# A Helical Minibinder for a Diabrotica C-Type Lectin Domain

A tryptophan sits among aliphatic side chains, with polar and charged loops nearby, on the surface of a C-type lectin domain-containing protein from Diabrotica. This protein is the target of a 69-residue minibinder.

Target sequence: MGFNTLDKMFSLTTFFFLFSFCLFSGSQGDTCCAANPKNNYYLGDKKVNWANAIIACQVVGMSLVSIQSQVKQDEVSKFLQSTGVNYLGFDNGIWTSGNRLQDKVHWLWLAQEPVVYTKWDTLYNEPNNATGDEECISIINNGTTTDWNDIACNRTFYPLCEKQICCSSCQSCS

Starting binder: NDDEDREILRNLVKVLKFVKDFQQHEPTLEQVEKAIEPAEYVMDNDEGLGKLLIPKYEFLKAKEEELKQ

Predicted starting complex, target first:
């Protein structure tokens, strides 16, 4: 009876493929919720305060940007340059999700991740809390580089939004 | 005013942290009740940010009801 033997071998082969796929997708506590590297960014078309920057990104199904690495900082810099937006100096910044609103001390991104990588503008000695209430992070062009500034959250800037692709255990990340 | 706006934002980010923490560790009833207060403050004081919080508020209310049983 080779008929039953073939069915078992076929089922076992299918099981191996599925089992191997599951082993590669197993990841505890990790997220694959990284932005898709292509077409990741949208620059809002209106200057808004930080609260409305959060809303502006959410309305288009995105999130106010978080910058966790030099690679992402470089992507953001390239994107901003490609838009032709004026972000020279403190009056022309671009909103990120960076803030210290919870405790006025520790910088966090909106997803409540600690700010570990930094690109504070050293030309202006940022962060300097110049007005005593600078609890939000903007992107600036200091005339030479794209850097970060701490600034009052009620200032009005263009929001920089990023696409988020959330997956569980890296199964659906592309 | 600026002070009121900042207070709304502080309550927003507190809620975001509470919800993240509760997704990682099962909360107590007291912890959930503490998280509901800032969520309601944002919803009472800012319509746009309040709408943003609705799914998180619903999560908190469901968790509260579960823990009262």
């Amino acid at each position: 009876m080779g008929f039953n033997t073939l069915d078992k071998m076929f089922s076992l082969t299918t099981f191996f493929f599925l089992f191997s796929f599951c082993l590669f997708s197993g990841s505890q506590g990790d997220t694959c919720c990284a932005a898709n590297p292509k077409n990741n960014y949208y620059l809002g078309d209106k200057k808004v305060n930080w609260a409305n920057a959060i809303i502006a990104c959410q309305v288009v199904g995105m999130s106010l940007v978080s910058i966790q690495s030099q690679v992402k900082q470089d992507e953001v810099s390239k994107f901003l340059q490609s838009t032709g937006v004026n972000y020279l100096g403190f009056d022309n910044g671009i909103w990120t999700s960076g803030n210290r609103l919870q405790d006025k001390v520790h910088w966090l991104w909106l997803a409540q991740e600690p700010v570990v990588y930094t690109k504070w503008d050293t030309l202006y000695n940022e962060p300097n809390n110049a007005t005593g209430d600078e609890e939000c992070i903007s992107i600036i062009n200091n005339g030479t580089t794209t850097d970060w500034n701490d600034i009052a959250c009620n200032r009005t800037f263009y929001p920089l939004c990023e696409k988020q692709i959330c997956c569980s255990s890296c199964q659906s990340c592309s | 005013n600026d002070d009121e706006d900042r207070e709304i934002l502080r309550n927003l980010v507190k809620v975001l942290k509470f919800v993240k923490d509760f997704q990682q560790h099962e909360p107590t009833l007291e912890q959930v009740e503490k998280a509901i207060e800032p969520a309601e403050y944002v919803m009472d004081n800012d319509e746009g940010l309040g709408k943003l919080l609705i799914p998180k508020y619903e999560f908190l209310k469901a968790k509260e009801e579960e823990l009262k049983q």

Every structure and every effect on binding described here is computed, not measured. Each candidate is made from the parent, the best design so far, and its changes carry forward only if it ranks higher.

## Helix 1 and the loops around Leu101

The first candidate combines R10Y and L12W. The binder's Arg10 lies against the target's Leu101 and like-charged Lys104, hydrogen-bonds to the Leu101 backbone and forms a salt bridge with Glu135. Binder Leu12 only grazes target Ile54. Per the model, the pair probably leaves recognition intact, so the parent stays. In a shifted pose, Tyr10 keeps the same neighbours and hydrogen-bonds to Glu135, while Trp12 covers target Ile54 and Leu110. These contacts may offset the lost salt bridge.

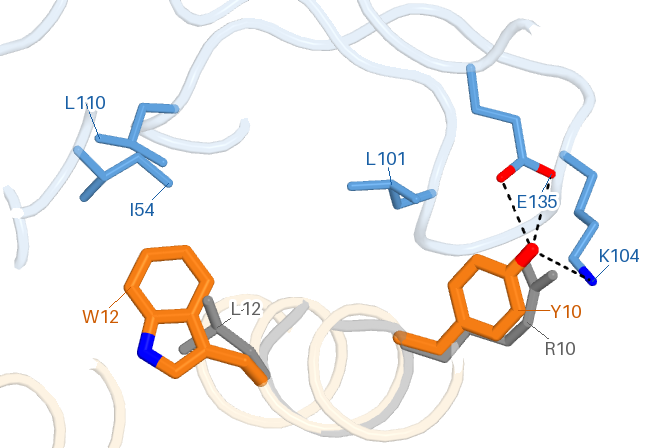
R10Y and L12W near target Ile54, Leu101 and Glu135, with the old binder overlaid on the new pose, old side chains gray, new ones orange and target residues blue. Only one of the repeated predictions is pictured each time, with dashes for its possible hydrogen bonds; a bond that most other predictions lack is treated as absent in the text.

D2I and R10D replace the binder's Asp2, which hydrogen-bonds to target Asn154, and Arg10, the partner of Glu135. Compared with the parent, this candidate shows a large loss of predicted affinity. No reliable pose emerges. Repulsion between Asp10 and Glu135 is plausible, although either change could contribute.

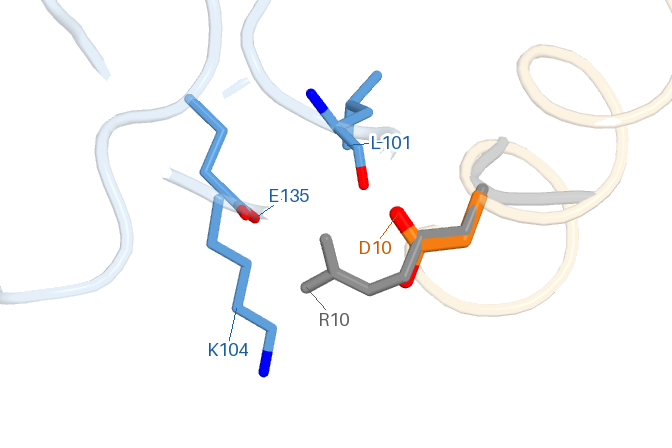
R10D overlaid on the parent's pose, near target Leu101, Lys104 and Glu135.

The next candidate pairs R10Y with L12N, again replacing the salt-bridging arginine and the leucine beside target Ile54. The complex is predicted to bind far less tightly than the parent, and its geometry is uncertain. Since Tyr10 is tolerated alongside Trp12, the difference lies at position 12, where a small polar amide probably suits the nonpolar surface poorly.

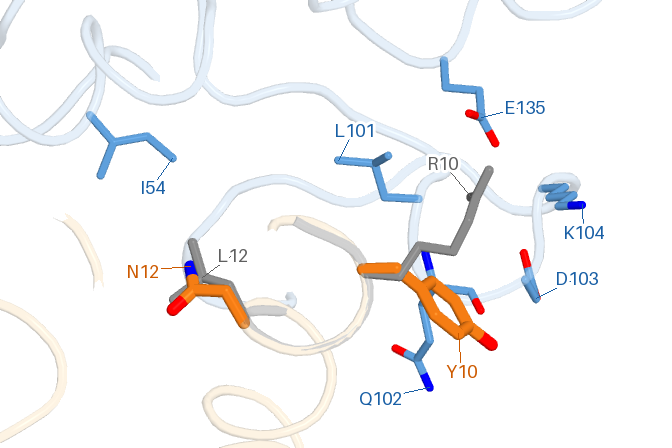
R10Y and L12N overlaid on the parent's pose, near target Ile54, Leu101 and Glu135.

D2R and L12R put arginines in place of the binder residues touching Asn154 and Ile54. According to the structural model, they greatly decrease binding. The binder cannot be placed with confidence, but a charge beside hydrophobic Ile54 may be part of the cost.

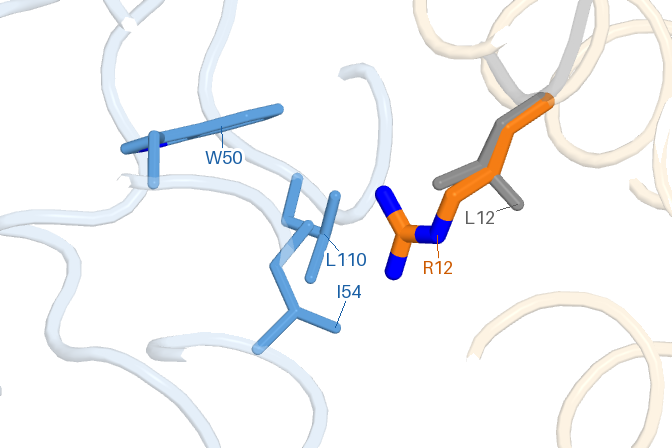
L12R overlaid on the parent's pose, near target Trp50, Ile54 and Leu110.

D2R alone replaces just the aspartate bonded to target Asn154. Relative to the parent, it is expected to bind worse. Arg2 pairs with target Asp133, but the pose moves, bringing binder Arg6 near the positive Lys104 and ending Arg10's packing on that lysine. The milder loss suggests that L12R adds harm in the preceding candidate.

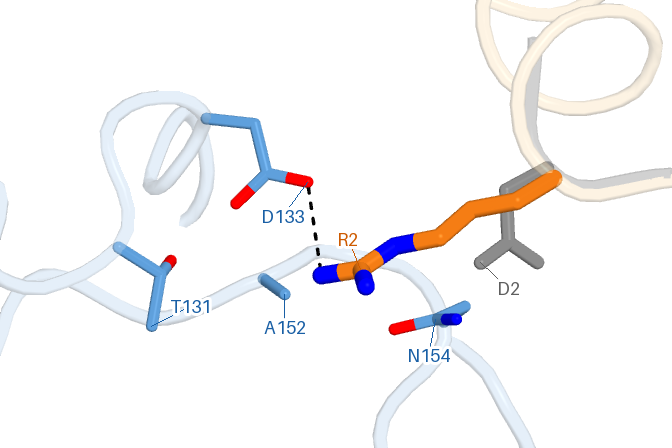
D2R near target Asp133 and Asn154.

R10N shortens the binder side chain that reaches Leu101, Lys104 and Glu135. The computed verdict is much poorer binding, with no dependable pose. Asparagine is probably too short to preserve the packing and polar bonds that arginine or tyrosine supplies.

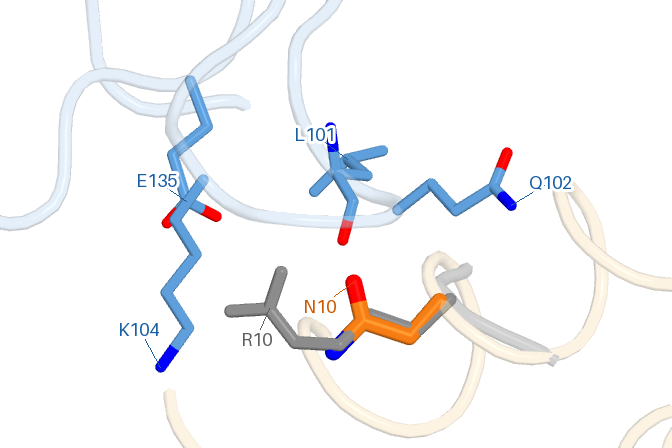
R10N near target Leu101, Lys104 and Glu135.

## The Trp50 patch and its borders

L9D and K20L alter binder Leu9, which nestles against target Trp50, Ala51 and Leu101, and binder Lys20, which touches Gln112 and bonds to the Ala111 backbone. Per the model, the pair probably impairs recognition severely. No trustworthy pose results. Burying a carboxylate at position 9 is a likely penalty, though its effect is not separated from that of K20L.

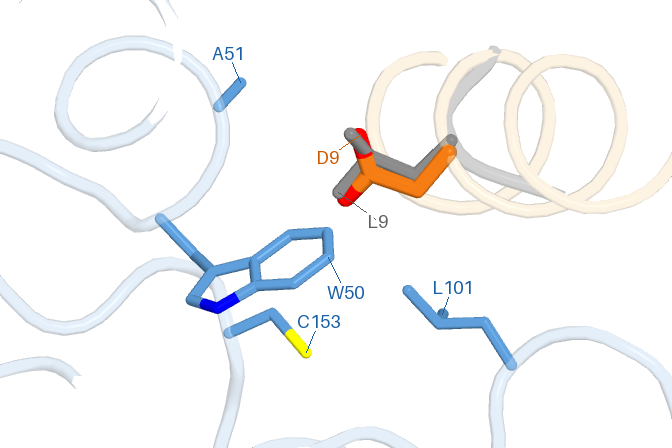
L9D overlaid on the parent's pose, near target Trp50, Ala51 and Leu101.

R6Q and G48K replace binder Arg6, salt-bridged to target Asp133, and Gly48 in helix 3, which brushes target Ile55. Compared with the parent, predicted affinity falls sharply, and the binder's placement is unresolved. The lost charge pair, crowding near Ile55, or both could be responsible.

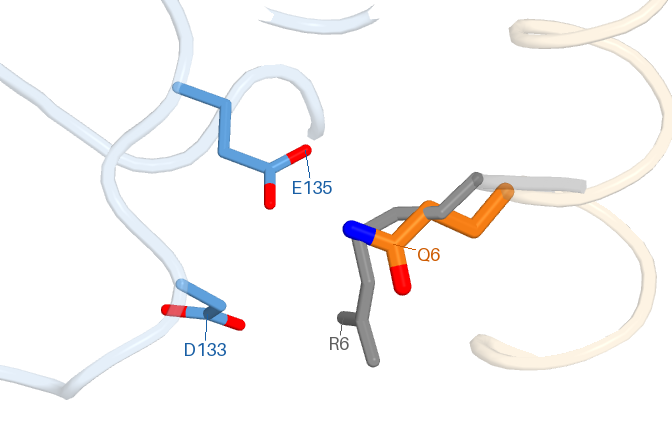
R6Q near target Asp133 and Glu135.

D5E and F59Y change the binder's Asp5 in helix 1 and Phe59 in helix 3, neither in lasting contact with the target. The complex is predicted to bind more tightly, and this candidate becomes the parent. Glu5 hydrogen-bonds to target Asn49, while Tyr59 still lacks a steady partner. Glutamate's longer reach may explain the gain, but neither change is tested alone.

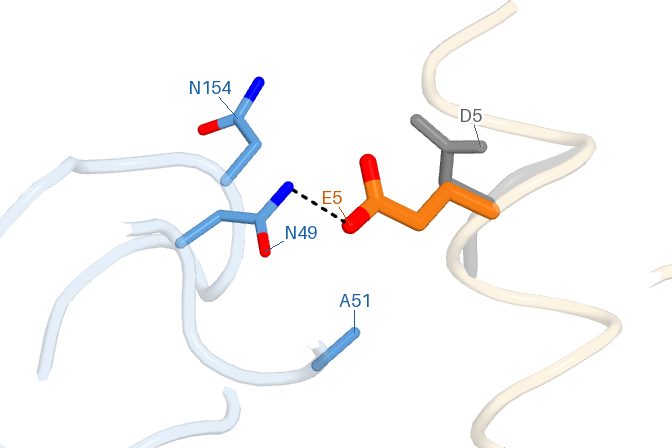
D5E near target Asn49, Ala51 and Asn154.

## The surface from Ile55 to Gln112

D46N neutralizes a binder loop aspartate that has no consistent target contact. According to the structural model, it increases binding, so it is carried forward. Asn46 only skims target Ile55, but the pose adjusts: binder Asp2, Glu5 and Leu49 gain packing against Asn154, Ala51 and Ile54, respectively. The benefit therefore seems indirect.

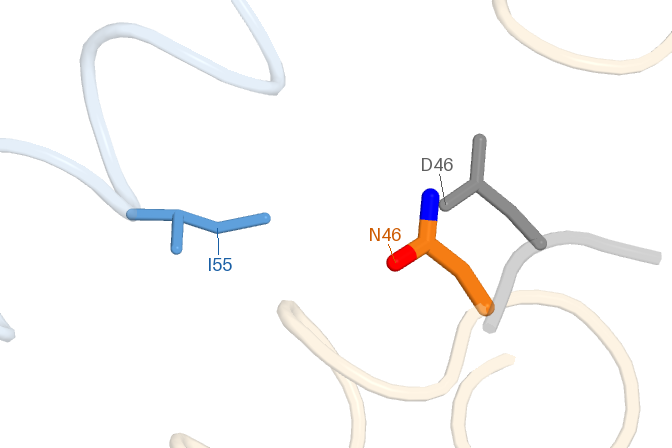
D46N near target Ile55.

L12Y and K14G replace binder Leu12, at the edge of target Ile54, and Lys14, which has no stable partner. Relative to the parent, this candidate is expected to bind better, and both changes are kept. Tyr12 rests on Ile54. In the shifted pose, binder Val13 gains packing on Trp50 and Leu52 on Ile55, while Glu5 loses it on Ala51 and Arg10 on Lys104. An aromatic ring probably covers Ile54 better than leucine, as Trp12 also suggests, although K14G may contribute.

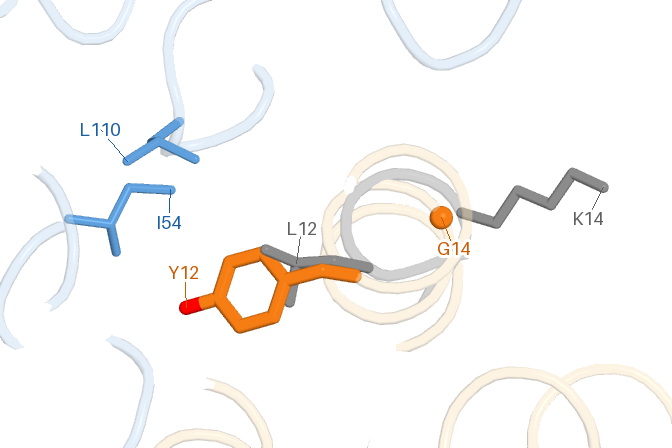
L12Y and K14G, with target Ile54 and Leu110.

L16I moves the branch point of binder Leu16, which in this parent leans on target Gln112. The computed result is essentially unaffected binding, and the parent stays. Ile16 touches both Leu110 and Gln112, but binder Lys20 loses its packing on Gln112, perhaps an even trade.

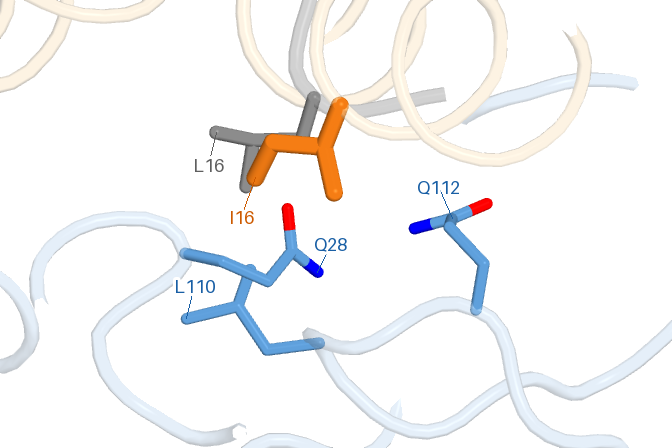
L16I near target Leu110 and Gln112.

## Helices 1 and 3 across the site

R10E and G48R replace binder Arg10, bonded to target Leu101 and Glu135, and the glycine beside target Ile55. Per the model, they probably impair recognition greatly. In a shifted pose, Glu10 forms a salt bridge with Lys104 but loses the Leu101 contacts and sits near negative Glu135. Arg48 presses on Ile55, and binder Leu49 leaves Ile54. The new contacts apparently cannot repay these losses.

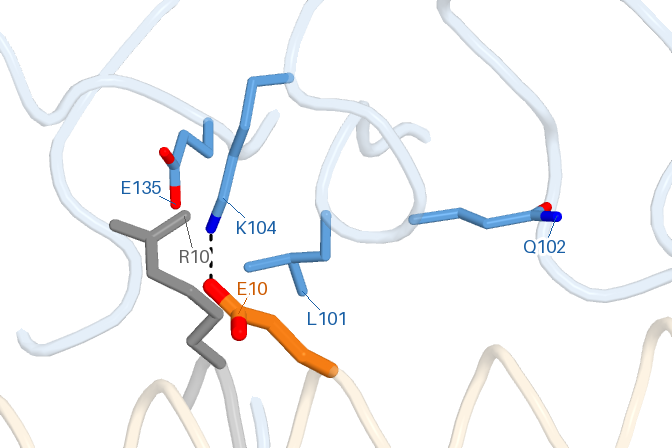
R10E near target Leu101, Lys104 and Glu135.

V19A trims a helix 1 valine that makes no regular contact with the target. Compared with the parent, predicted affinity is about the same, and the change is not kept. The pose shifts, but Ala19 also lacks a partner, which probably explains the tolerance.

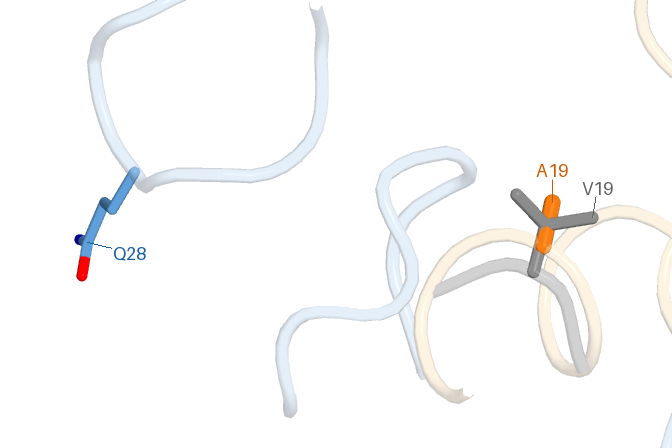
V19A, with target Gln28.

R10Y and L52P replace the binder's partner for Glu135 and its Leu52, which lies against target Ile55 and Gln58. The complex is predicted to bind far less tightly than the parent. In an altered pose, Tyr10 touches Leu101 and hydrogen-bonds to Lys104 and Glu135, Pro52 retains only Gln58, and binder Lys17 leaves Gln102. Proline may distort helix 3, but Tyr10 is not tested alone and could share the blame.

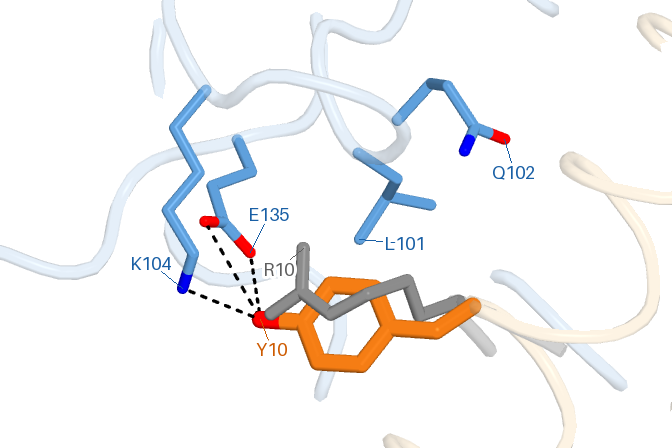
R10Y near target Leu101, Lys104 and Glu135.

K17R and L49F enlarge binder Lys17, which contacts target Gln102 and Gln112, and Leu49, which contacts target Ile54 and Ile55. According to the structural model, binding decreases greatly. Arg17 keeps the same partners and Phe49 adds Ala51, but binder Arg10 loses its bridge to Glu135, Tyr12 leaves Ile54 and Val13 leaves Trp50. The added bulk may disturb the fit of helix 1.

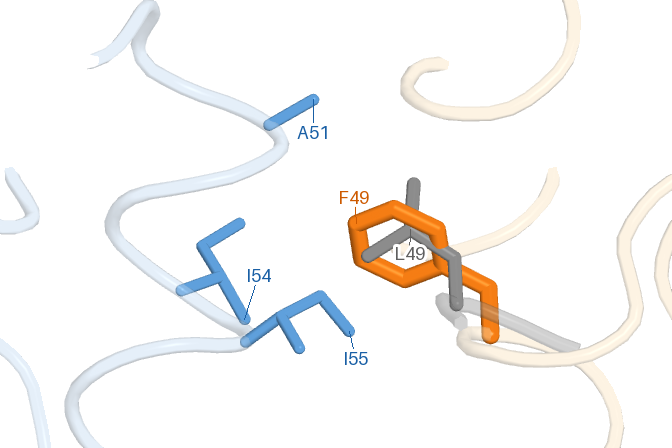
L49F near target Ala51, Ile54 and Ile55.

Y59V removes the ring of binder Tyr59, which has no persistent target contact. Relative to the parent, it is expected to bind about the same, so tyrosine stays. Val59 touches target Phe17, but this contact brings no evident benefit.

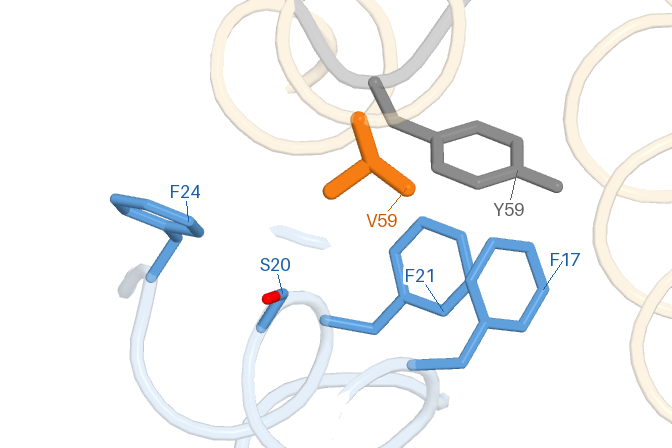
Y59V, with target Phe17, Phe21 and Phe24.

## The whole interface

The best design carries D5E, L12Y, K14G, D46N and F59Y. Its predicted binding is far better than that of the start, and its interface is modelled with confidence.

Final binder: NDDEEREILRNYVGVLKFVKDFQQHEPTLEQVEKAIEPAEYVMDNNEGLGKLLIPKYEYLKAKEEELKQ

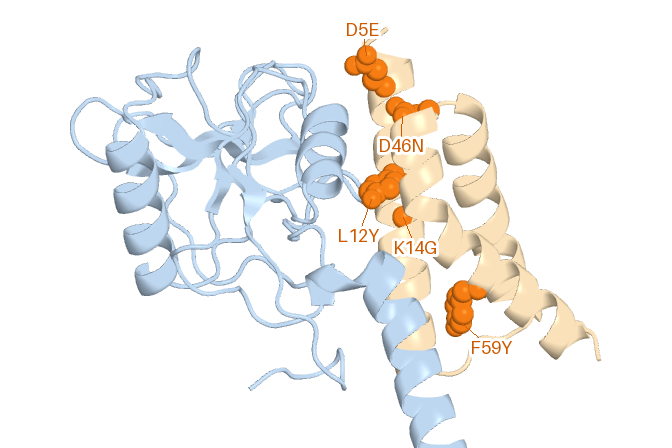
The final complex, with the target pale blue, the binder pale orange and side chains that differ from the start as orange spheres.

The predictions favor a nonpolar centre. Binder Leu9 and Val13 cover target Trp50 and Leu101, an aromatic residue at position 12 covers Ile54, and leucines at 49 and 52 meet the target helix bearing Ile54, Ile55 and Gln58.

Around this centre, they favor matched polar groups. Binder Arg10 reaches the target's Leu101 backbone and Glu135, Arg6 pairs with Asp133 and Glu135, and Asp2 bonds to Asn154. Binder Leu16, Lys17 and Lys20 meet the loop around Gln112. Neutral asparagine is preferred to aspartate at binder position 46, while positions 16, 19 and 59 tolerate the nonpolar alternatives tried.

The predictions disfavor a short or acidic side chain at binder position 10, arginine at 2, and asparagine or arginine at 12. With less certainty, because the changes come in pairs, they also argue against a charge at 9, loss of Arg6, long basic residues at 48, extra bulk at 49 and proline at 52.